Side-chain requirements of a minibinder against a bacterial YbjN domain-containing protein

The site considered here, on a bacterial YbjN domain-containing protein, poses a problem of mixed chemistry. Leucine, isoleucine and alanine lie among histidines, amides and charged groups, so a binder must cover nonpolar surface without stranding polar atoms away from water or a partner. The starting design is a 77-residue minibinder that meets the site with a helix, strands and loops.

Target sequence: MLARLQKIKEWLTALPCKATLDKEQKVLVVSLHEAILMIEARQYADEWLYLFTAPVSFYTRLTPELMRLLLSNSQHLHIGTPRVEEEGLYLRHTLFEDELNAQTLLKVVGNLAIASQNLTAHIISAFGGISPIEYFSRQR

Starting binder sequence: SEFTKEEYLRASSLFQEYLFERGELADFFFFRDGDTLVFVFSDGRIEKVRVGSLDEFLERLAERDPEAAEYMRERLR

Here is the predicted structure of the unmutated complex.
Amino acid sequence: MLARLQKIKEWLTALPCKATLDKEQKVLVVSLHEAILMIEARQYADEWLYLFTAPVSFYTRLTPELMRLLLSNSQHLHIGTPRVEEEGLYLRHTLFEDELNAQTLLKVVGNLAIASQNLTAHIISAFGGISPIEYFSRQR
Amino acid sequence: SEFTKEEYLRASSLFQEYLFERGELADFFFFRDGDTLVFVFSDGRIEKVRVGSLDEFLERLAERDPEAAEYMRERLR
Repeated sequence: MLARLQKIKEWLTALPCKATLDKEQKVLVVSLHEAILMIEARQYADEWLYLFTAPVSFYTRLTPELMRLLLSNSQHLHIGTPRVEEEGLYLRHTLFEDELNAQTLLKVVGNLAIASQNLTAHIISAFGGISPIEYFSRQR
Repeated sequence: SEFTKEEYLRASSLFQEYLFERGELADFFFFRDGDTLVFVFSDGRIEKVRVGSLDEFLERLAERDPEAAEYMRERLR
């Protein structure tokens, strides 16, 4: 698990990002421009999966209009499934181990970072809340 | 005139819209890092270009995707 995340961290040196391996939580936290991504590796049966999660906003009003926006794909997402949780909105994407290489990693991270960045700007403007960068800076 | 964060965000959103309408995935993505525009290509190549205005941004984009640049020019004031 940690060795798999360390390999991903090494591949990410090609991007202008900061990647920090949290060994306790077993998650690779990536800061790329104004987006934050969390990358995890999980074993299901005899296969490994890589989970990419990008928080979008926190404390946003969860109105029917917001739900319709997320479900209608009005932001033209190519990848990233919207997830609504108690405090936050997230985008998630999953790759099987045999799909993951340096090239596909960059595609997923890039697409997800851009999608979350653009969605964050729109969501906060229209529905309120705070950005992931602001949220995590408050947790310190 | 500068290439502002607000202009970058509008441009990024318009680029996603353009690609979605064409039914295509981008061969590259771009990020604003201060006064630098960072292009990341699907093969892993990275190009960094100084950009000081929206017009300069559109010129750099047009070198890589002239149709995307024209689409944006019509929609960015």

All structures and outcomes below reflect a computed view of the interface, not laboratory measurement. Each variant is made from the template, meaning the best design up to that point.

1. In the F20M/F31K/R32M/D43R variant, the predicted bond with the target is far weaker than in the template. Binder Phe20 originally rests against target His76 and His78, and binder Phe31 against target Leu32, His33 and Ile114. The variant has no reliable placement. A lysine charge beside leucine and isoleucine is a plausible cause, although its effect cannot be separated from the other mutations.

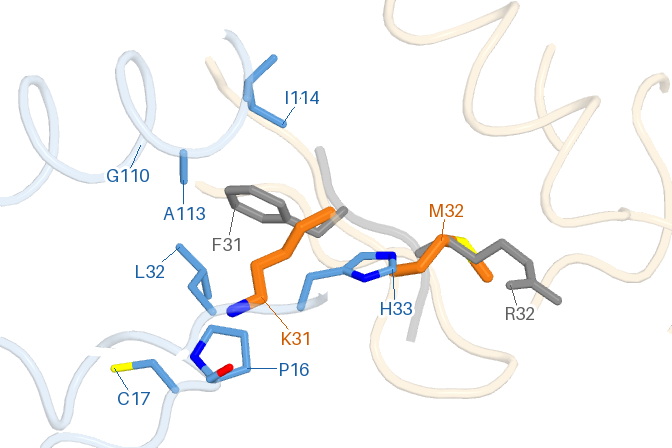
F31K/R32M is overlaid on the template's pose near target Leu32, His33 and Ile114, with old side chains gray, new ones orange and target residues blue. Only one of the repeated predictions is pictured each time, with dashes for its possible hydrogen bonds; some don't hold up in repeat predictions, and the text doesn't count them.

2. The F29M/I46F form of the binder is predicted to grip the target less tightly. In the template's strands, Phe29 has no consistent partner and Ile46 only grazes target Ala14 and Leu15. These sparse contacts do not explain why the variant's position becomes uncertain.

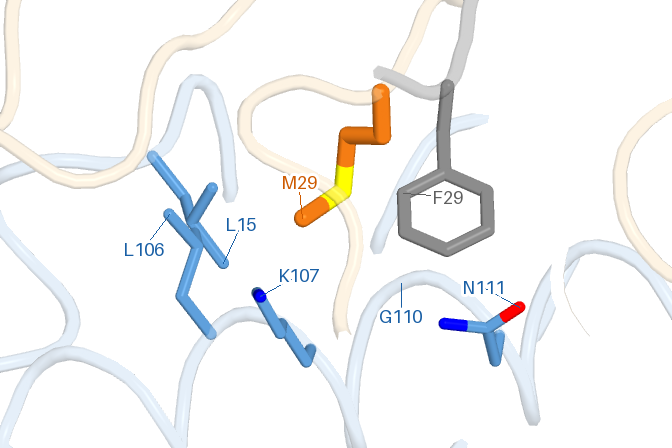
F29M is shown with target Leu106, Lys107, Gly110 and Asn111.

3. With L9T/F20L applied, binding is expected to be reduced. On the binder's helix, Leu9 lies against target Gln117 and Phe20 against target His76 and His78. Both replacements are smaller, and no dependable complex emerges, perhaps because nonpolar surface is lost along with a ring suited to the flat histidines.

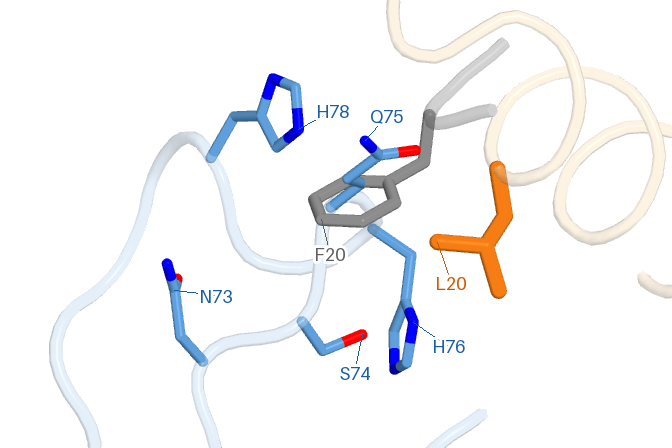
F20L is shown with target His76 and His78.

4. In the L9M/L19W/F30L/F31E variant, the modelled association is much weaker than in the template. Binder Leu9 meets target Gln117, while binder Leu19 and Phe30 are peripheral. F31E puts a carboxylate where a ring had covered target Leu32, His33 and Ile114. The cost of dehydrating that charge may contribute to the lack of a settled pose.

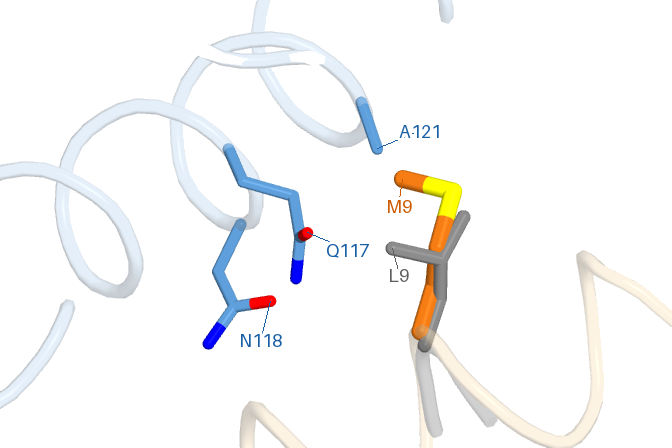
L9M is overlaid on the template's pose near target Gln117, Asn118 and Ala121.

5. The Q16R/F29I form holds the target less tightly in the prediction. Gln16, on the binder's helix, touches target Ile114 and hydrogen-bonds to target Asn118. An arginine side chain is longer and cannot accept a hydrogen bond as the amide can, which may explain the unresolved complex, though the binder also loses its Phe29 ring.

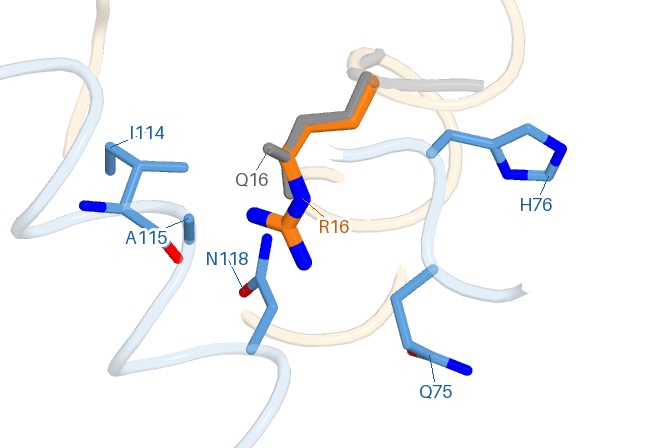
Q16R is overlaid on the template's pose near target Ile114 and Asn118.

6. With F20R/F31L applied, computed binding is reduced. The binder gives up both the ring facing target His76 and His78 and the ring facing target Leu32, His33 and Ile114, and no new contacts can be assigned with confidence. Leucine keeps position 31 nonpolar, so either that is insufficient or arginine is poorly suited to position 20, or both.

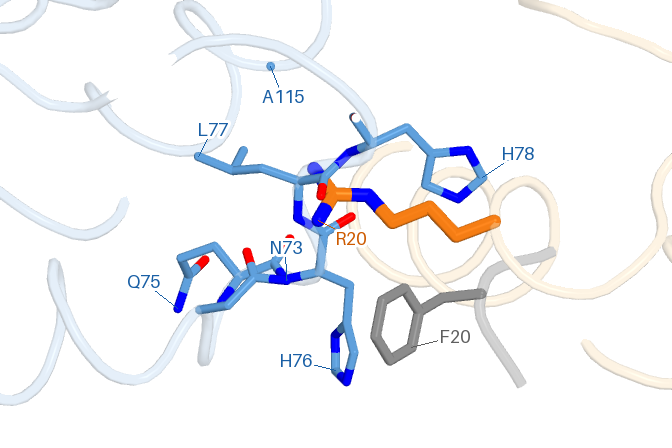
F20R is overlaid on the template's pose near target His76, Leu77 and His78.

7. In the E24G/L25D/F29E/V40R variant, the bond with the target is predicted to be far weaker. Leu25, in a binder loop, ordinarily leans on target His78, and Val40, in the binder's second strand, on target Leu15. Both become charged, as does binder Phe29, and the variant finds no clear position. The loss of so much hydrophobic surface is a likely reason, and the starting design remains the template.

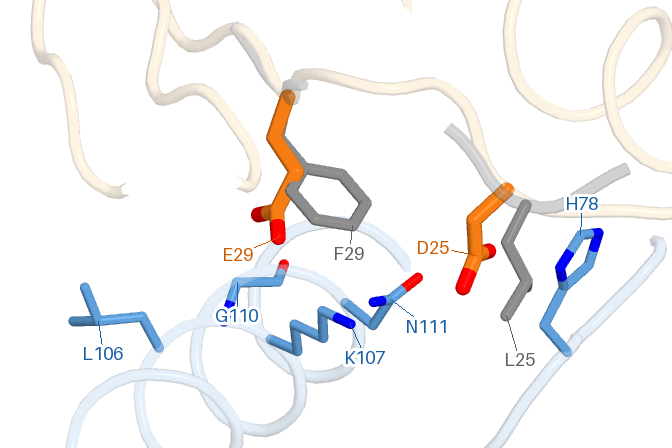
L25D/F29E is overlaid on the template's pose near target His78, Lys107 and Asn111.

8. The K5R/S42L form is predicted to grip the target more tightly. Arg5, on the binder's helix, preserves the salt bridge to target Glu34 and now also lies against that residue. In a binder loop, Leu42 meets target Lys107 as serine did, but offers more nonpolar surface to the lysine's hydrocarbon stem. Either mutation could account for the gain, and both enter the template.

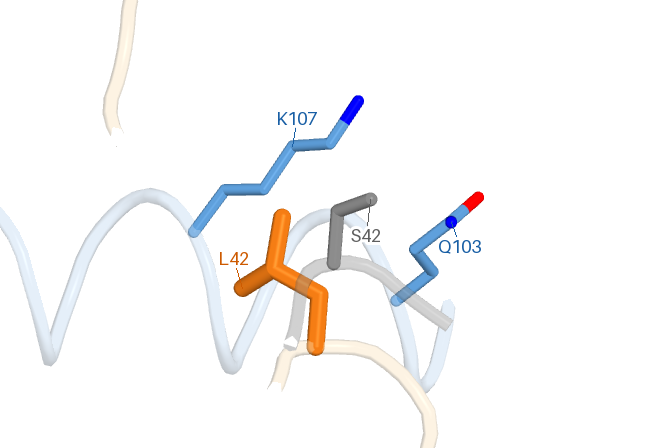
S42L is shown with target Gln103 and Lys107.

9. With L19P/L25V applied, binding is expected to fall sharply. Binder Leu19 only brushes target His78, whereas binder Leu25 sits against it, and the variant cannot be placed reliably. Proline lacks the backbone hydrogen needed for helical hydrogen bonding and may distort the binder's helix, while valine may be too short to reach the histidine.

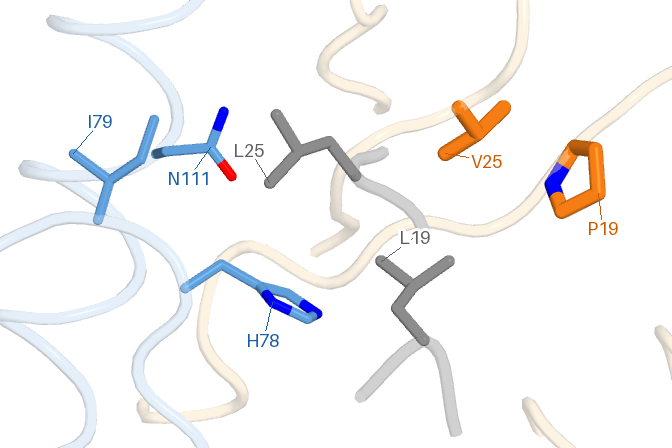
L19P/L25V is overlaid on the template's pose near target His78 and Ile79.

10. In the E17D/F30I variant, the computed bond with the target is stronger than in the template. The shorter Asp17 on the binder's helix hydrogen-bonds to target His76, where glutamate simply rested, and binder Ile30 remains marginal to target Ile114. Elsewhere, binder Gln16 gains a hydrogen bond to the backbone of target Gln75 and binder Phe31 reaches target Ala113, while binder Tyr8 loses contact with target His33. This suggests a small resettling of the interface, and both mutations are carried forward.

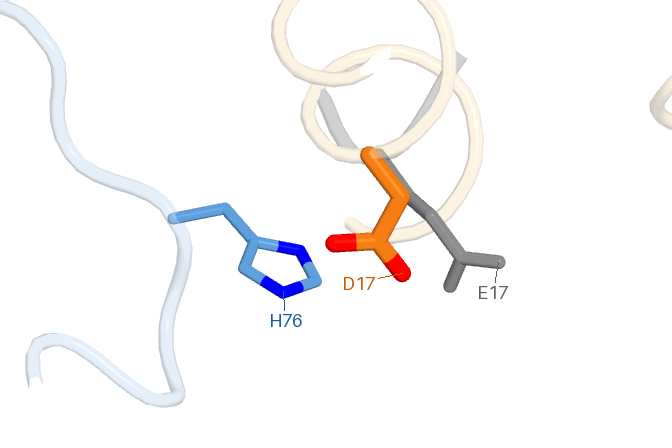
E17D is shown with target His76.

11. The L19T/F20L/E24H/F29Q form is modelled as holding the target far less tightly. In the present template, Phe29 covers target Lys107, Gly110, Asn111 and Ile114, and binder Glu24 makes a backbone hydrogen bond with target His78. The variant has no well-defined pose. A polar amide at binder position 29 and the missing ring at position 20 are both plausible causes.

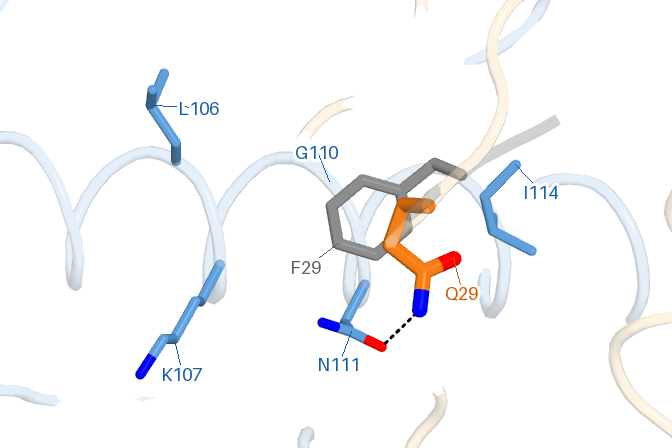
F29Q is shown with target Lys107, Gly110, Asn111 and Ile114.

12. With L9I/D17E applied, predicted binding is enhanced. Binder Ile9 keeps the contact with target Gln117 and adds target Ala121, while the restored Glu17 again lies against target His76 without the hydrogen bond, which is thus apparently dispensable. Binder Gln16 also gains a hydrogen bond to the backbone of target His76, and binder Phe20 reaches target Leu77. Isoleucine's branching may fit better here, although no variant tests it alone. This design becomes the template.

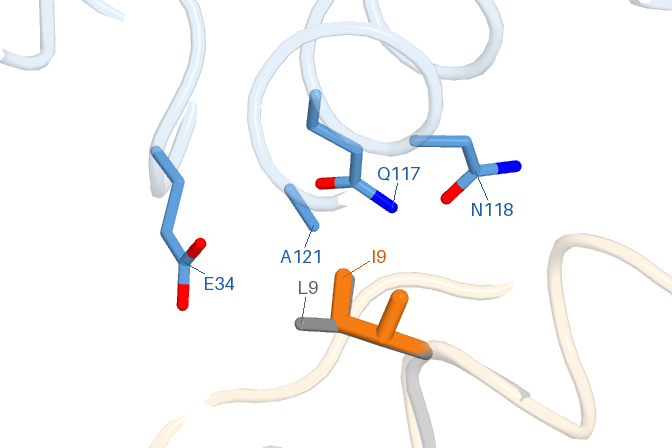
L9I is shown with target Gln117 and Ala121.

13. In the E24H/F31H variant, the expected association is much weaker. Binder Phe31 had been seated among target Leu32, His33, Ala113 and Ile114, and no trustworthy arrangement replaces this. Histidine is aromatic but smaller and more polar, so it probably suits this patch poorly. The mutation of binder Glu24, which has a backbone hydrogen bond with target His78, may also contribute.

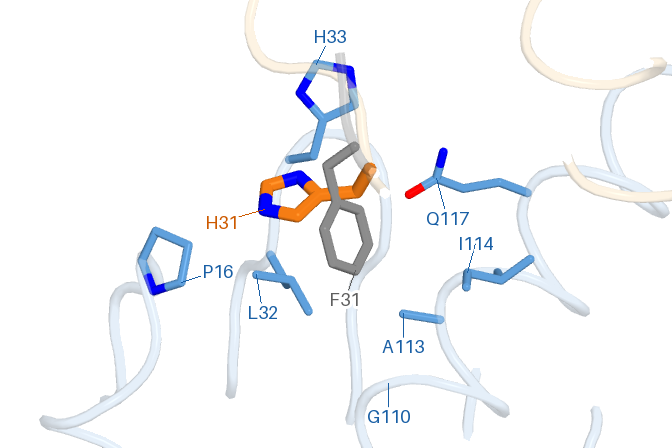
F31H is shown with target Leu32, His33, Ala113 and Ile114.

14. The F20R/F31L form of the current template is predicted to grip far less tightly. The mutations repeat those of variant 6 and again leave the complex undefined. The drop may be larger because there is more to lose, since binder Phe20 now also engages target Leu77, and binder Phe31 target Ala113.

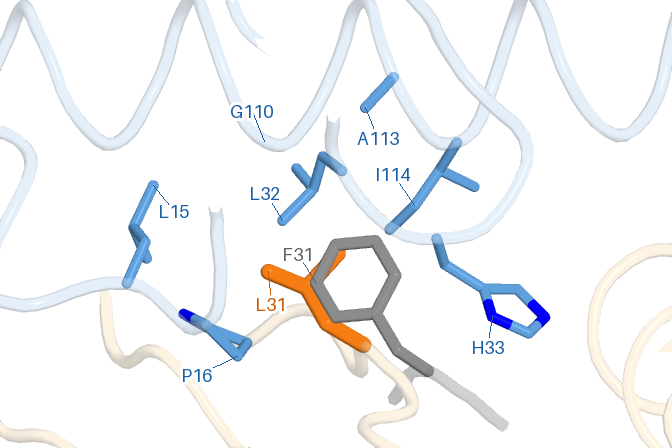
F31L is shown with target Leu32, His33, Ala113 and Ile114.

15. With L25R/F29T applied, modelled binding is greatly reduced. Binder Leu25 had covered target His78 and Ile79, and binder Phe29 target Gly110, Asn111 and Ile114, but the variant yields no convincing pose. Threonine probably cannot span the helical surface left open by the glycine, and arginine brings charge to a partly nonpolar contact.

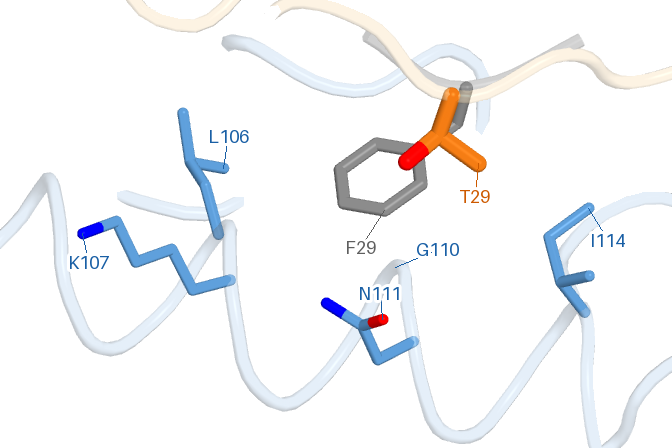
F29T is overlaid on the template's pose near target Gly110, Asn111 and Ile114.

16. In the F20Y/F29W/R32Y/I46V variant, the predicted bond with the target is stronger than in the template. Binder Trp29 keeps the phenylalanine's contacts and extends to target Leu106 and Lys107, while binder Tyr20 retains target His76, Leu77 and His78. Binder Val46 settles against target Pro16, which isoleucine only skimmed, whereas binder Tyr32 loses the backbone hydrogen bond to target His33. New hydrogen bonds join binder Ser13 to target His122 and, through backbone, binder Ala26 to target Asn111. Binder Leu42 reaches target Gln103, and binder Val40 leaves target Leu15. The broad indole is an attractive explanation, but the credit cannot be apportioned, and all four mutations are kept.

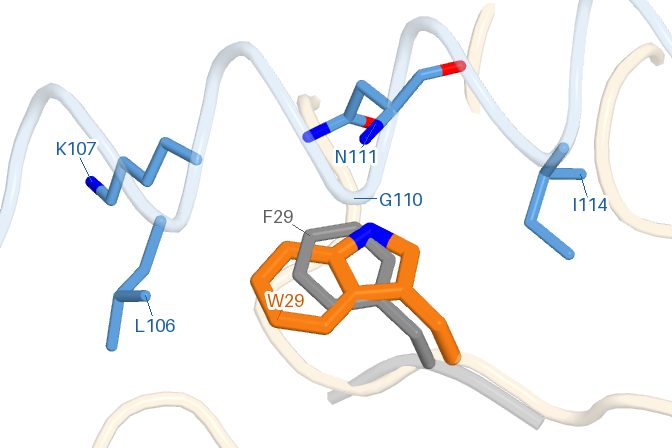
F29W is shown with target Leu106, Lys107, Gly110, Asn111 and Ile114.

Variant 16 is the best design overall. It differs from the start by K5R/L9I/F20Y/F29W/F30I/R32Y/S42L/I46V, has a confidently modelled interface, and is predicted to bind far better.

Final binder sequence: SEFTREEYIRASSLFQEYLYERGELADFWIFYDGDTLVFVFLDGRVEKVRVGSLDEFLERLAERDPEAAEYMRERLR

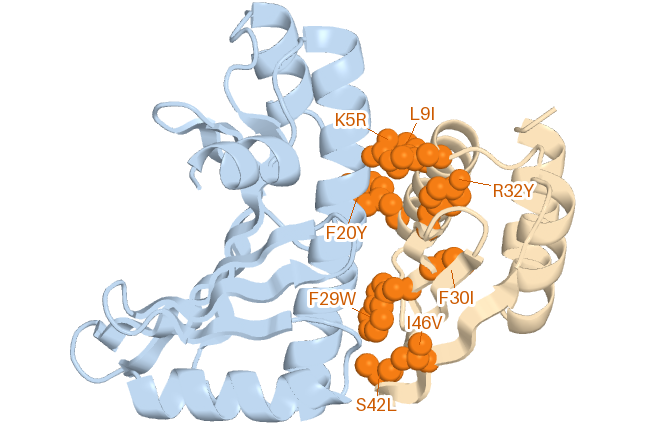
The final complex is shown with the target pale blue, the binder pale orange and the side chains that differ from the start as orange spheres.

The predictions favor a binder built around three aromatic positions, although each preference is inferred from mutations made in combination. Phenylalanine suits position 31, against target Leu32, His33, Ala113 and Ile114. Phenylalanine or tyrosine suits position 20, along the target loop from His76 to His78. Position 29 calls for a large ring, tryptophan in the best design, over the target helix around Gly110.

Around these, the favored binder has aliphatic side chains: Ile9 by target Ala121, Leu25 by target His78 and Ile79, Leu42 by target Gln103 and Lys107, and Val40 and Val46 by target Pro16. Its helix supplies polar partners, with Arg5 for target Glu34, Tyr8 for target Gln117, Ser12 and Gln16 for target Asn118, and Ser13 for target His122. The predictions disfavor designs that put smaller or charged residues at the aromatic positions, charge at binder positions 25 or 40, arginine at position 16, or proline within the helix.